A nanobody against a fibulin Ig-like domain, one substitution at a time

The target was a fibulin C-terminal Ig-like domain-containing protein from a bony vertebrate, and the sequence used may represent just one domain of it.

Target sequence: MDSRPCRHMPKTISFHYLPLPSNLKTPITLFRMATASAPGRPGPNSLRFGIVGGNSRGHFVMQRSDRQTGELILVQTLEGPQTLEVDVDMSEYLDRSFQANHVSKVTIFVSPYDF

The binder was a 126-residue nanobody with this starting sequence: QVQLVESGGGLVQAGGSLRLSCAVSGRTSSIFLVGWFRQAPGKEREFVATIVWSNGTALYADSVKGRFTISRDTAKNMVFLQMNSLKIEDTALYYCAVLRSPNFNDFRDEEEYDYWGQGTQVTVSS

Computed backbone of the complex, before any changes:
Amino acid sequence: MDSRPCRHMPKTISFHYLPLPSNLKTPITLFRMATASAPGRPGPNSLRFGIVGGNSRGHFVMQRSDRQTGELILVQTLEGPQTLEVDVDMSEYLDRSFQANHVSKVTIFVSPYDF
Amino acid sequence: QVQLVESGGGLVQAGGSLRLSCAVSGRTSSIFLVGWFRQAPGKEREFVATIVWSNGTALYADSVKGRFTISRDTAKNMVFLQMNSLKIEDTALYYCAVLRSPNFNDFRDEEEYDYWGQGTQVTVSS
């Protein structure tokens, strides 16, 4: 069964690096992903945000803060040094038909220090 | 498969407290979140609170933050919702739900949750 979009790659990809101190109090929002659409301009009739990789240990949850913004939230206290990678997708749909997506590949560097 | 049974609903005066329980059975090793949703008559079902099964981290709807507390007992496979300072607008049928996949869109969307209980009624009177 094909579990991927018609294309094997997302339409666009961006890479983000996020340094964190050890032992951040959870839950906490780490990353926001939003469309670049101008205010008042018609866009796709639905956006979906989701974690698509890097969450097998359940460190993160996802929520939508508005129709155009998804938030990645840390729900497990992390102690450094360690590096985590999580992939967050924003997918555009028109009348339930997939149109395009953007993947943010977020590398999280957890410092051994509380700061 | 996962089965969910809610209990603890009832009639309570405004300002009062009530504790809901959700018994979780079946294949519990694949649970990521266990949450509570509620549905008032004539309204869509809405998110109340969810808990990360493995570590107990809780997330709340703004409308209940500071008044409700979600907790779990993994040894007994139970999730609890302590509801304090109850308001008339908290009157609803309360559902327990399980989300299994860590890959999802929004922990507050009922469509993300795979298994549901039948609900327990909470009625808050003035």
């Amino acid at each position: 069964m094909d579990s991927r979009p018609c294309r094997h790659m997302p339409k666009t990809i961006s890479f983000h690096y996020l340094p964190l101190p050890s032992n951040l109090k959870t839950p906490i929002t780490l990353f926001r992903m939003a469309t670049a659409s101008a205010p008042g301009r018609p866009g796709p009739n639905s956006l979906r945000f989701g974690i698509v990789g890097g969450n097998s240990r359940g460190h993160f949850v996802m929520q939508r803060s508005d129709r155009q913004t998804g938030e990645l939230i840390l729900v497990q206290t992390l102690e450094g040094p360690q590096t985590l990678e999580v992939d967050v997708d924003m997918s555009e749909y028109l009348d339930r038909s997939f149109q395009a997506n953007h993947v943010s590949k977020v590398t999280i560097f957890v410092s051994p220090y509380d700061f | 498969q996962v089965q969910l049974v809610e209990s603890g609903g009832g009639l309570v005066q405004a300002g009062g407290s009530l504790r809901l329980s959700c018994a979780v059975s079946g294949r519990t090793s694949s649970i990521f979140l266990v949450g509570w949703f509620r549905q008032a008559p004539g309204k869509e079902r809405e998110f109340v609170a969810t808990i990360v099964w493995s570590n107990g981290t809780a997330l709340y709807a703004d409308s209940v933050k500071g008044r409700f507390t979600i907790s779990r007992d993994t040894a007994k496979n139970m999730v609890f919702l302590q509801m304090n300072s109850l308001k008339i607008e908290d009157t609803a049928l309360y559902y327990c739900a399980v989300l299994r996949s860590p890959n999802f869109n929004d922990f507050r969307d009922e469509e993300e949750y795979d298994y549901w209980g039948q609900g327990t009624q909470v009625t808050v009177s003035s």

Residues are numbered sequentially along each chain, not by an antibody scheme. The site on the target took in the strand segments Arg48 to Gly53 and Phe60 to Arg64, along with strand residue Ile73. Loops contributed Thr26, Pro27, Asn55, Ser56, Gly58, Val75 and Gln76. At the start, the nanobody's CDR3 lay along the strands, its CDR2 covered target Pro27 and Val75, and Phe32 of its CDR1 rested against target Gly58 and Val61.

Every structure and binding effect described here was computed rather than measured. Each trial made a substitution in the current lead, meaning the best design so far, and was compared with it.

Trial 1. N105R, in CDR3, was predicted to weaken binding. The binder's Asn105 had rested against target Phe49. Arginine kept that contact, extended to target Arg48 and Gly50, and formed a salt bridge with target Asp89, while binder Pro102 picked up target Ser56. The extra contacts did not pay off, perhaps because a long, positive side chain was a poor neighbor for the target's Arg48. The starting design remained the lead.

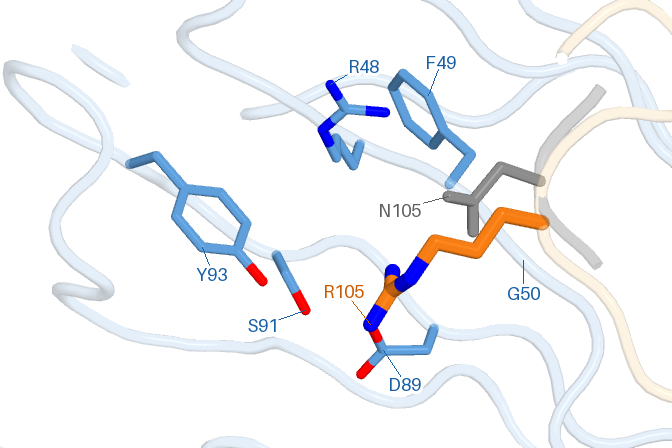
N105R is shown with the old side chain in gray, the new one in orange, and target residues including Arg48, Phe49 and Asp89 in blue. The close-ups each come from a single predicted structure, whose polar contacts are dashed; a bond that most other predictions lack is treated as absent in the text.

Trial 2. Predicted binding weakened with F107W, also in CDR3. Binder Phe107 had lain across target Val61, Met62 and Gln63, with a backbone-to-backbone hydrogen bond to Met62. Tryptophan still met Val61 and Gln63 and added a hydrogen bond to Gln63, but it lost its hold on Met62. The larger ring probably fitted this stretch of strand less well, and the substitution was dropped.

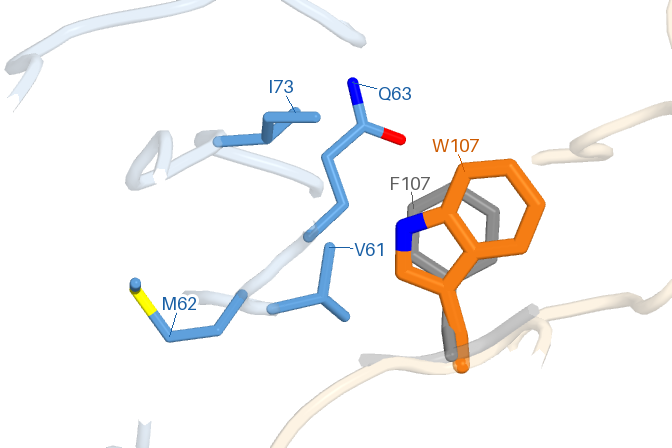
F107W is shown beside target Val61, Met62, Gln63 and Ile73.

Trial 3. In CDR2, T57P was predicted to weaken binding. The binder's Thr57 had touched target Pro27 and Val75 and hydrogen-bonded to the Val75 backbone. Proline, which has no hydrogen bond donor, kept only the nonpolar contact with Val75. Its neighbors shifted too: binder Val52 left target Val75, binder Asn55 traded its bond to that residue for one to target Gln76, and binder Pro102 lost its bond to target Asn55. New contacts from binder Leu59 to target Val61 and Val75 evidently did not compensate, and threonine stayed.

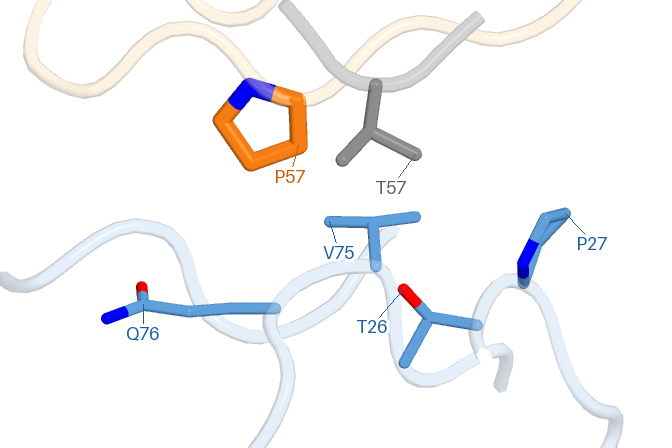
T57P is shown near target Thr26, Pro27, Val75 and Gln76.

Trial 4. N103D, in CDR3, was predicted to strengthen binding. Binder Asn103 had sat against target Ile51, whereas aspartate only grazed target Ile51 and Asn55. The substitution added a negative charge with almost no change in size, but no new salt bridge or hydrogen bond to the target appeared, so the contacts did not explain the gain. The Asp103 design became the current lead.

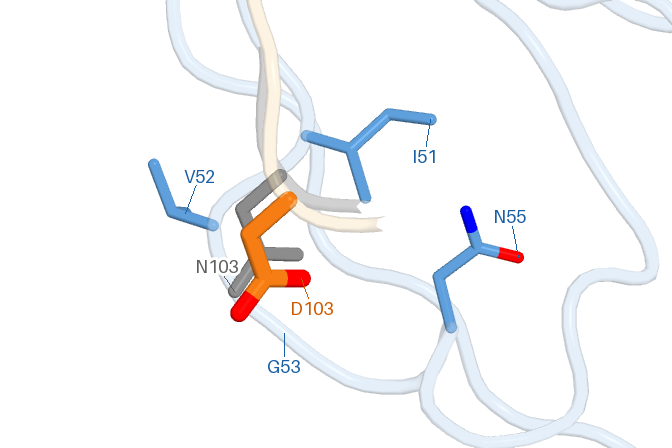
N103D is shown alongside target Ile51, Val52, Gly53 and Asn55.

Trial 5. V52N, in CDR2, was predicted to weaken binding sharply. The binder's Val52 had made a hydrophobic contact with target Val75. With asparagine there, the nanobody could not be placed reliably on the target, so there were no new contacts to interpret. A polar amide was probably a poor replacement in a contact between nonpolar side chains. The lead kept its valine.

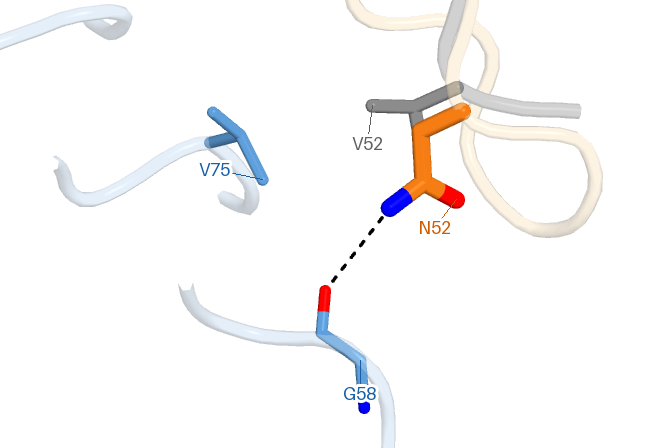
V52N is shown with target Gly58 and Val75.

Trial 6. A large predicted weakening of binding followed P102I in CDR3. Binder Pro102 had leaned on target Asn55 and hydrogen-bonded to it through its own backbone. Isoleucine preserved both interactions and also reached target Ser56, so the contacts offered no reason for the loss. One possibility is that proline's ring, which restricts backbone rotation, helped hold CDR3 in shape. Proline was retained.

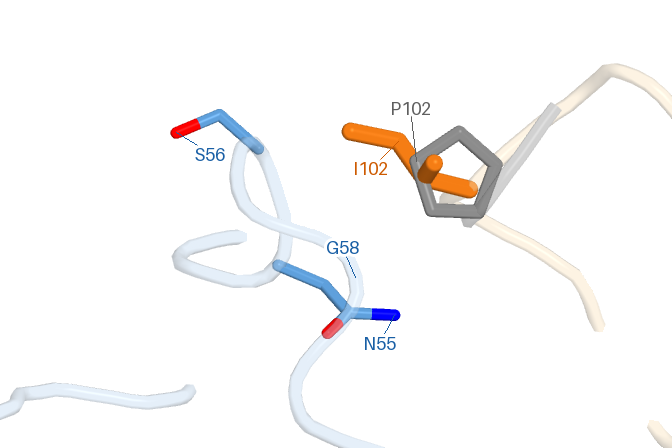
P102I is shown next to target Asn55, Ser56 and Gly58.

Trial 7. N105R, now made in the Asp103 lead, was predicted to weaken binding severely. As before, arginine spread from the asparagine's contact with target Phe49 to target Arg48 and Gly50. This time it made no salt bridge with target Asp89, and its positive charge sat close to that of Arg48. Repulsion with nothing to offset it could account for the heavier penalty. The lead was unchanged.

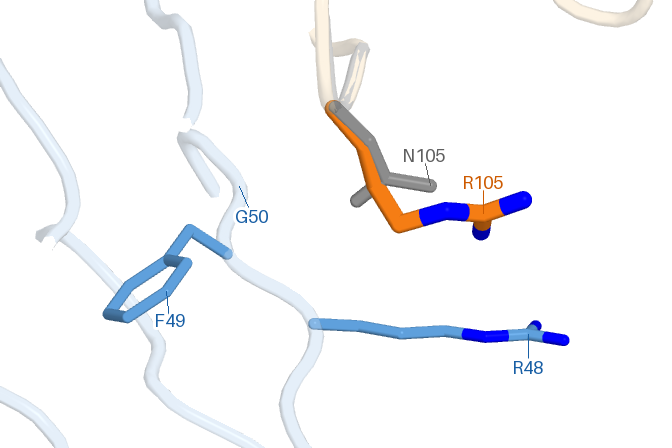
N105R is shown against target Arg48, Phe49 and Gly50.

Trial 8. D103E left predicted binding about the same. Where the binder's Asp103 had only brushed target Ile51 and Asn55, the longer glutamate rested against target Val52. Since the two acids performed alike despite different contacts, negative charge may have mattered more here than exact fit. Aspartate stayed in the lead.

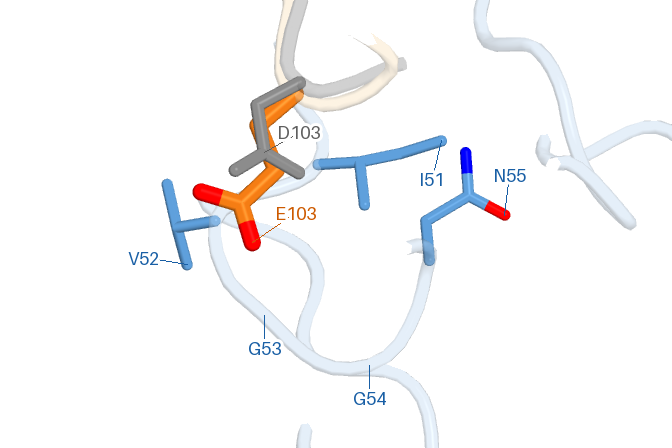
D103E is shown beside the target segment from Ile51 to Asn55.

Trial 9. N55D, in CDR2, was predicted to weaken binding greatly. In the current lead, the binder's Asn55 hydrogen-bonded to the backbone of target Val75 and to target Gln76. Aspartate still touched Gln76 but made neither bond. An asparagine amide can donate hydrogen bonds and a charged carboxylate cannot, which probably explains the cost of so small a change in shape. The substitution was discarded.

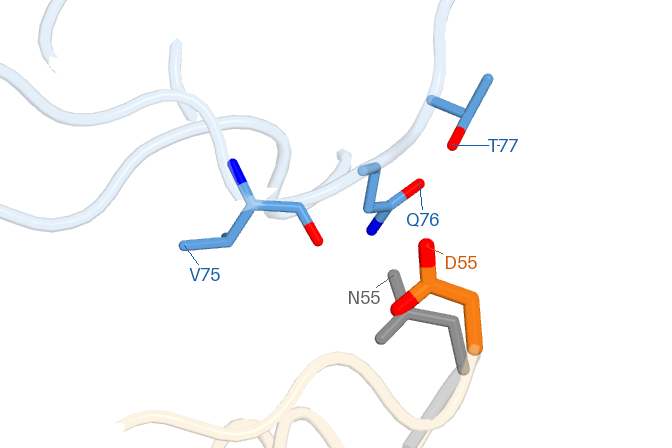
N55D is shown near target Val75, Gln76 and Thr77.

Trial 10. N105D was predicted to weaken binding. Aspartate kept the binder asparagine's contact with target Phe49, hydrogen-bonded to the Phe49 backbone and formed a salt bridge with target Arg64. Those interactions looked favorable and did not explain the result. With arginine also faring poorly, the position may have disfavored either charge, perhaps because charged groups are costly to pull away from water. Asn105 remained.

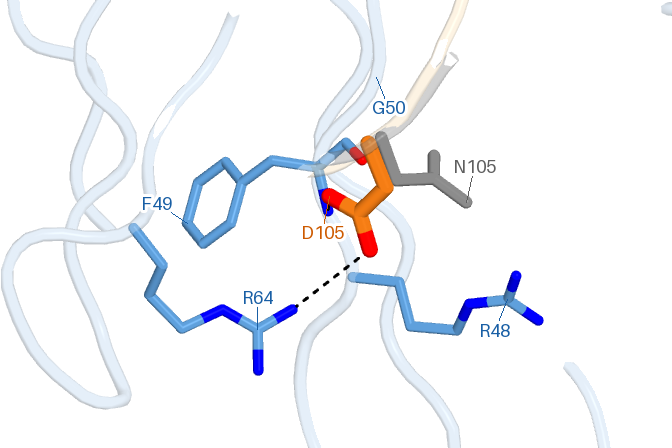
N105D is shown with target Arg48, Phe49, Gly50 and Arg64.

Trial 11. F104W, in CDR3, made little difference to predicted binding. Binder Phe104 had touched target Val61 and shared a backbone-to-backbone hydrogen bond with target Ile51. Tryptophan gave up both and settled against target Arg48, Phe49, Gly50, Val52 and Asp89. Around it, binder Asn105 left target Phe49 to hydrogen-bond with the backbone of target Met62, binder Phe107 reached target Ile73, and binder Asp106 lost its bond to the backbone of target Arg64. Gains and losses apparently canceled in this rearranged loop, and the lead stood.

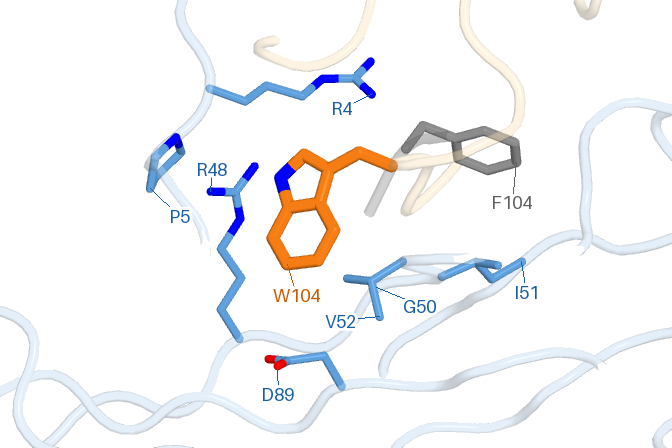
F104W is shown among target residues including Arg48, Gly50, Ile51, Val52 and Asp89.

Trial 12. With T57A, binding was predicted to weaken. Alanine still met target Val75 but lost the binder threonine's hydrogen bond to the Val75 backbone and its contact with target Pro27. Over in CDR3, binder Phe104 also lost its backbone bond to target Ile51. Proline and alanine had given up the same interactions at position 57, suggesting that threonine was valuable for combining a hydroxyl with some nonpolar bulk. It was kept.

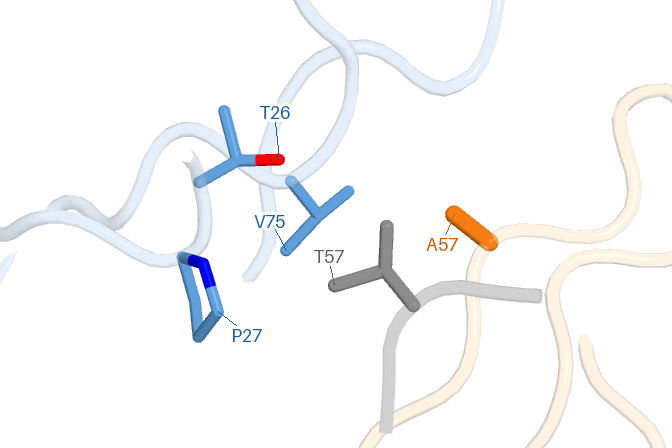
T57A is shown beside target Thr26, Pro27 and Val75.

Trial 13. F107R was predicted to weaken binding drastically. In the current lead, binder Phe107 lay against target Val61 and Gln63 and paired its backbone with that of target Met62. The arginine variant yielded no trustworthy arrangement of the complex. A flexible, charged side chain was presumably a poor substitute for a compact hydrophobic ring beside Val61, and the lead did not change.

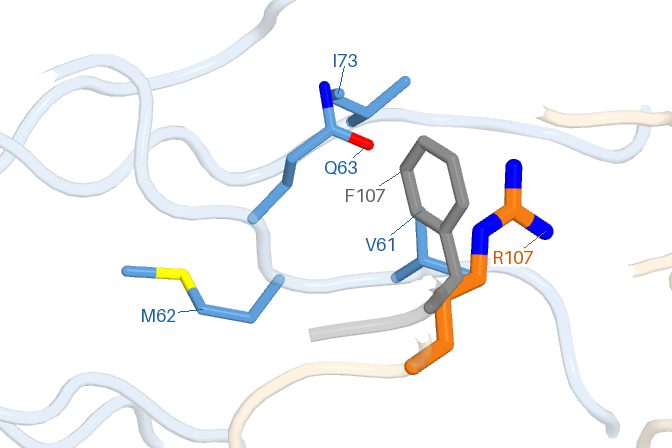
F107R is shown with target Val61, Met62, Gln63 and Ile73.

Trial 14. F104M was predicted to strengthen binding. Like the binder's phenylalanine, methionine touched target Val61 and made the backbone-to-backbone hydrogen bond with target Ile51. Next door, binder Asp103 gained firmer contact with Ile51. A slimmer, more flexible hydrophobic side chain may have let the loop settle more snugly, where tryptophan had rearranged it for no net gain. The design carrying N103D/F104M became the current lead.

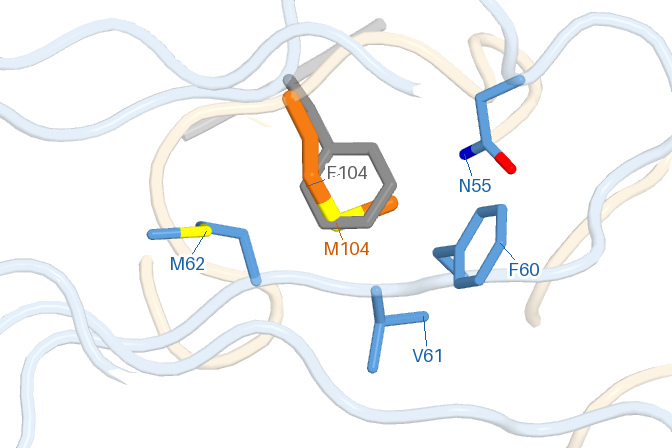
F104M is shown near target Asn55, Phe60, Val61 and Met62.

Trial 15. Predicted binding was essentially unchanged by N105S. In the new lead, binder Asn105 rested on target Phe49 and hydrogen-bonded to both its backbone and target Arg48. Serine kept only the bond to the Phe49 backbone. Aspartate had made that bond too and fared worse, so being small, polar and uncharged seemed to matter more than any single contact. The lead retained asparagine.

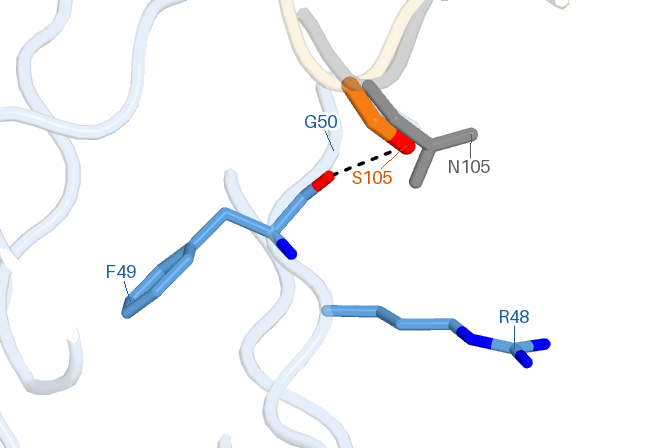
N105S is shown beside target Arg48, Phe49 and Gly50.

Trial 16. F107W, repeated in the N103D/F104M lead, was predicted to weaken binding steeply. This time tryptophan preserved the phenylalanine's contacts with target Val61 and Gln63 and the backbone bond to target Met62, while again adding a hydrogen bond to Gln63. Elsewhere, binder Leu33 in CDR1 lost target Val61, and binder Asp103 lost target Val52. Tryptophan had now fared worse both with and without the Met62 bond, which pointed to its bulk as the likelier problem. Phe107 stayed.

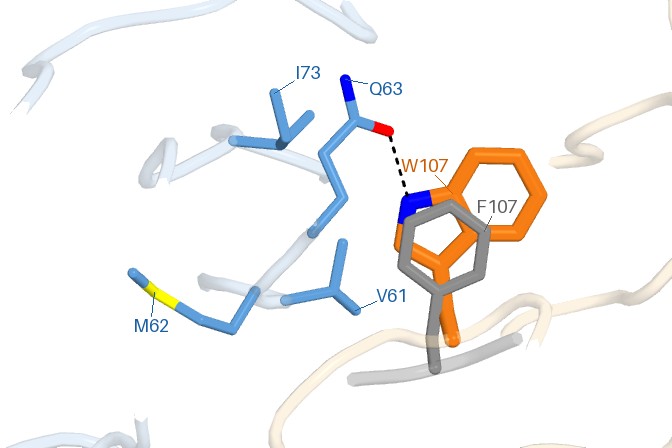
F107W is shown against target Val61, Met62, Gln63 and Ile73.

Trial 17. L59Y, in CDR2, was predicted to weaken binding by a wide margin. Binder Leu59 had made a nonpolar contact with target Pro27. The tyrosine variant could not be modelled on the target with confidence, so the cause was uncertain, though a larger, rigid ring with a polar tip may not have fitted there. The lead kept leucine.

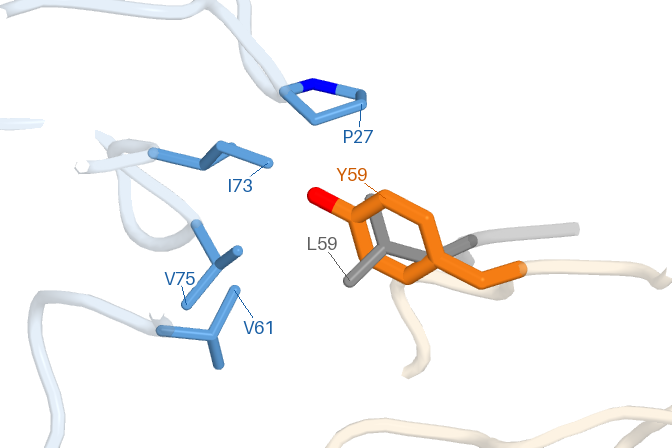
L59Y is shown with target Pro27, Val61, Ile73 and Val75.

The best design overall was the lead from trial 14, carrying N103D/F104M. It was predicted to bind far more strongly than the starting nanobody, and its interface was modelled with confidence.

Final sequence: QVQLVESGGGLVQAGGSLRLSCAVSGRTSSIFLVGWFRQAPGKEREFVATIVWSNGTALYADSVKGRFTISRDTAKNMVFLQMNSLKIEDTALYYCAVLRSPDMNDFRDEEEYDYWGQGTQVTVSS

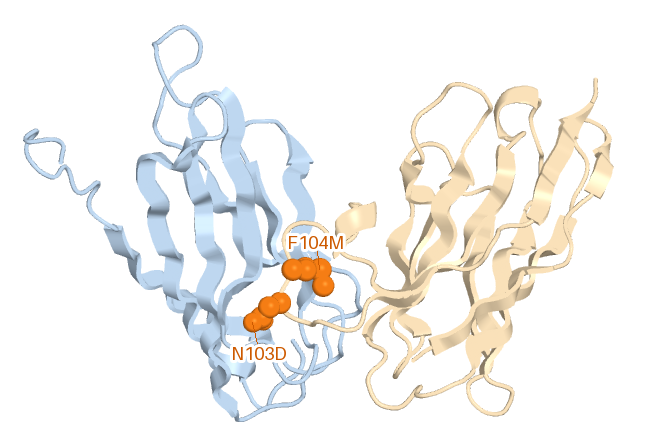
The final complex is shown with the target in pale blue, the binder in pale orange, and the side chains that differ from the start as orange spheres.

Along the target's strands, the predictions favored a CDR3 that made backbone hydrogen bonds with target Ile51 and Met62 through binder positions 104 and 107. Both positions set hydrophobic side chains against target Val61, with methionine preferred at 104 and phenylalanine at 107. The rest of the loop did best with proline at 102, an acidic residue at 103, and a small, neutral polar residue such as asparagine or serine at 105. Binder Phe32, Leu33, Asp106 and Arg108 also met the target but were never varied.

Around target Pro27 and Val75, the predictions favored the original CDR2: modest nonpolar side chains at binder positions 52 and 59, with Asn55 and Thr57 hydrogen-bonding to the Val75 backbone. They argued against a polar residue at 52, losing the hydrogen bond donor at 55 or 57, tyrosine at 59, isoleucine at 102, either charge at 105, and tryptophan or arginine at 107. On this surface, side chains of suitable size and polarity were a better guide to predicted binding than added contacts or salt bridges.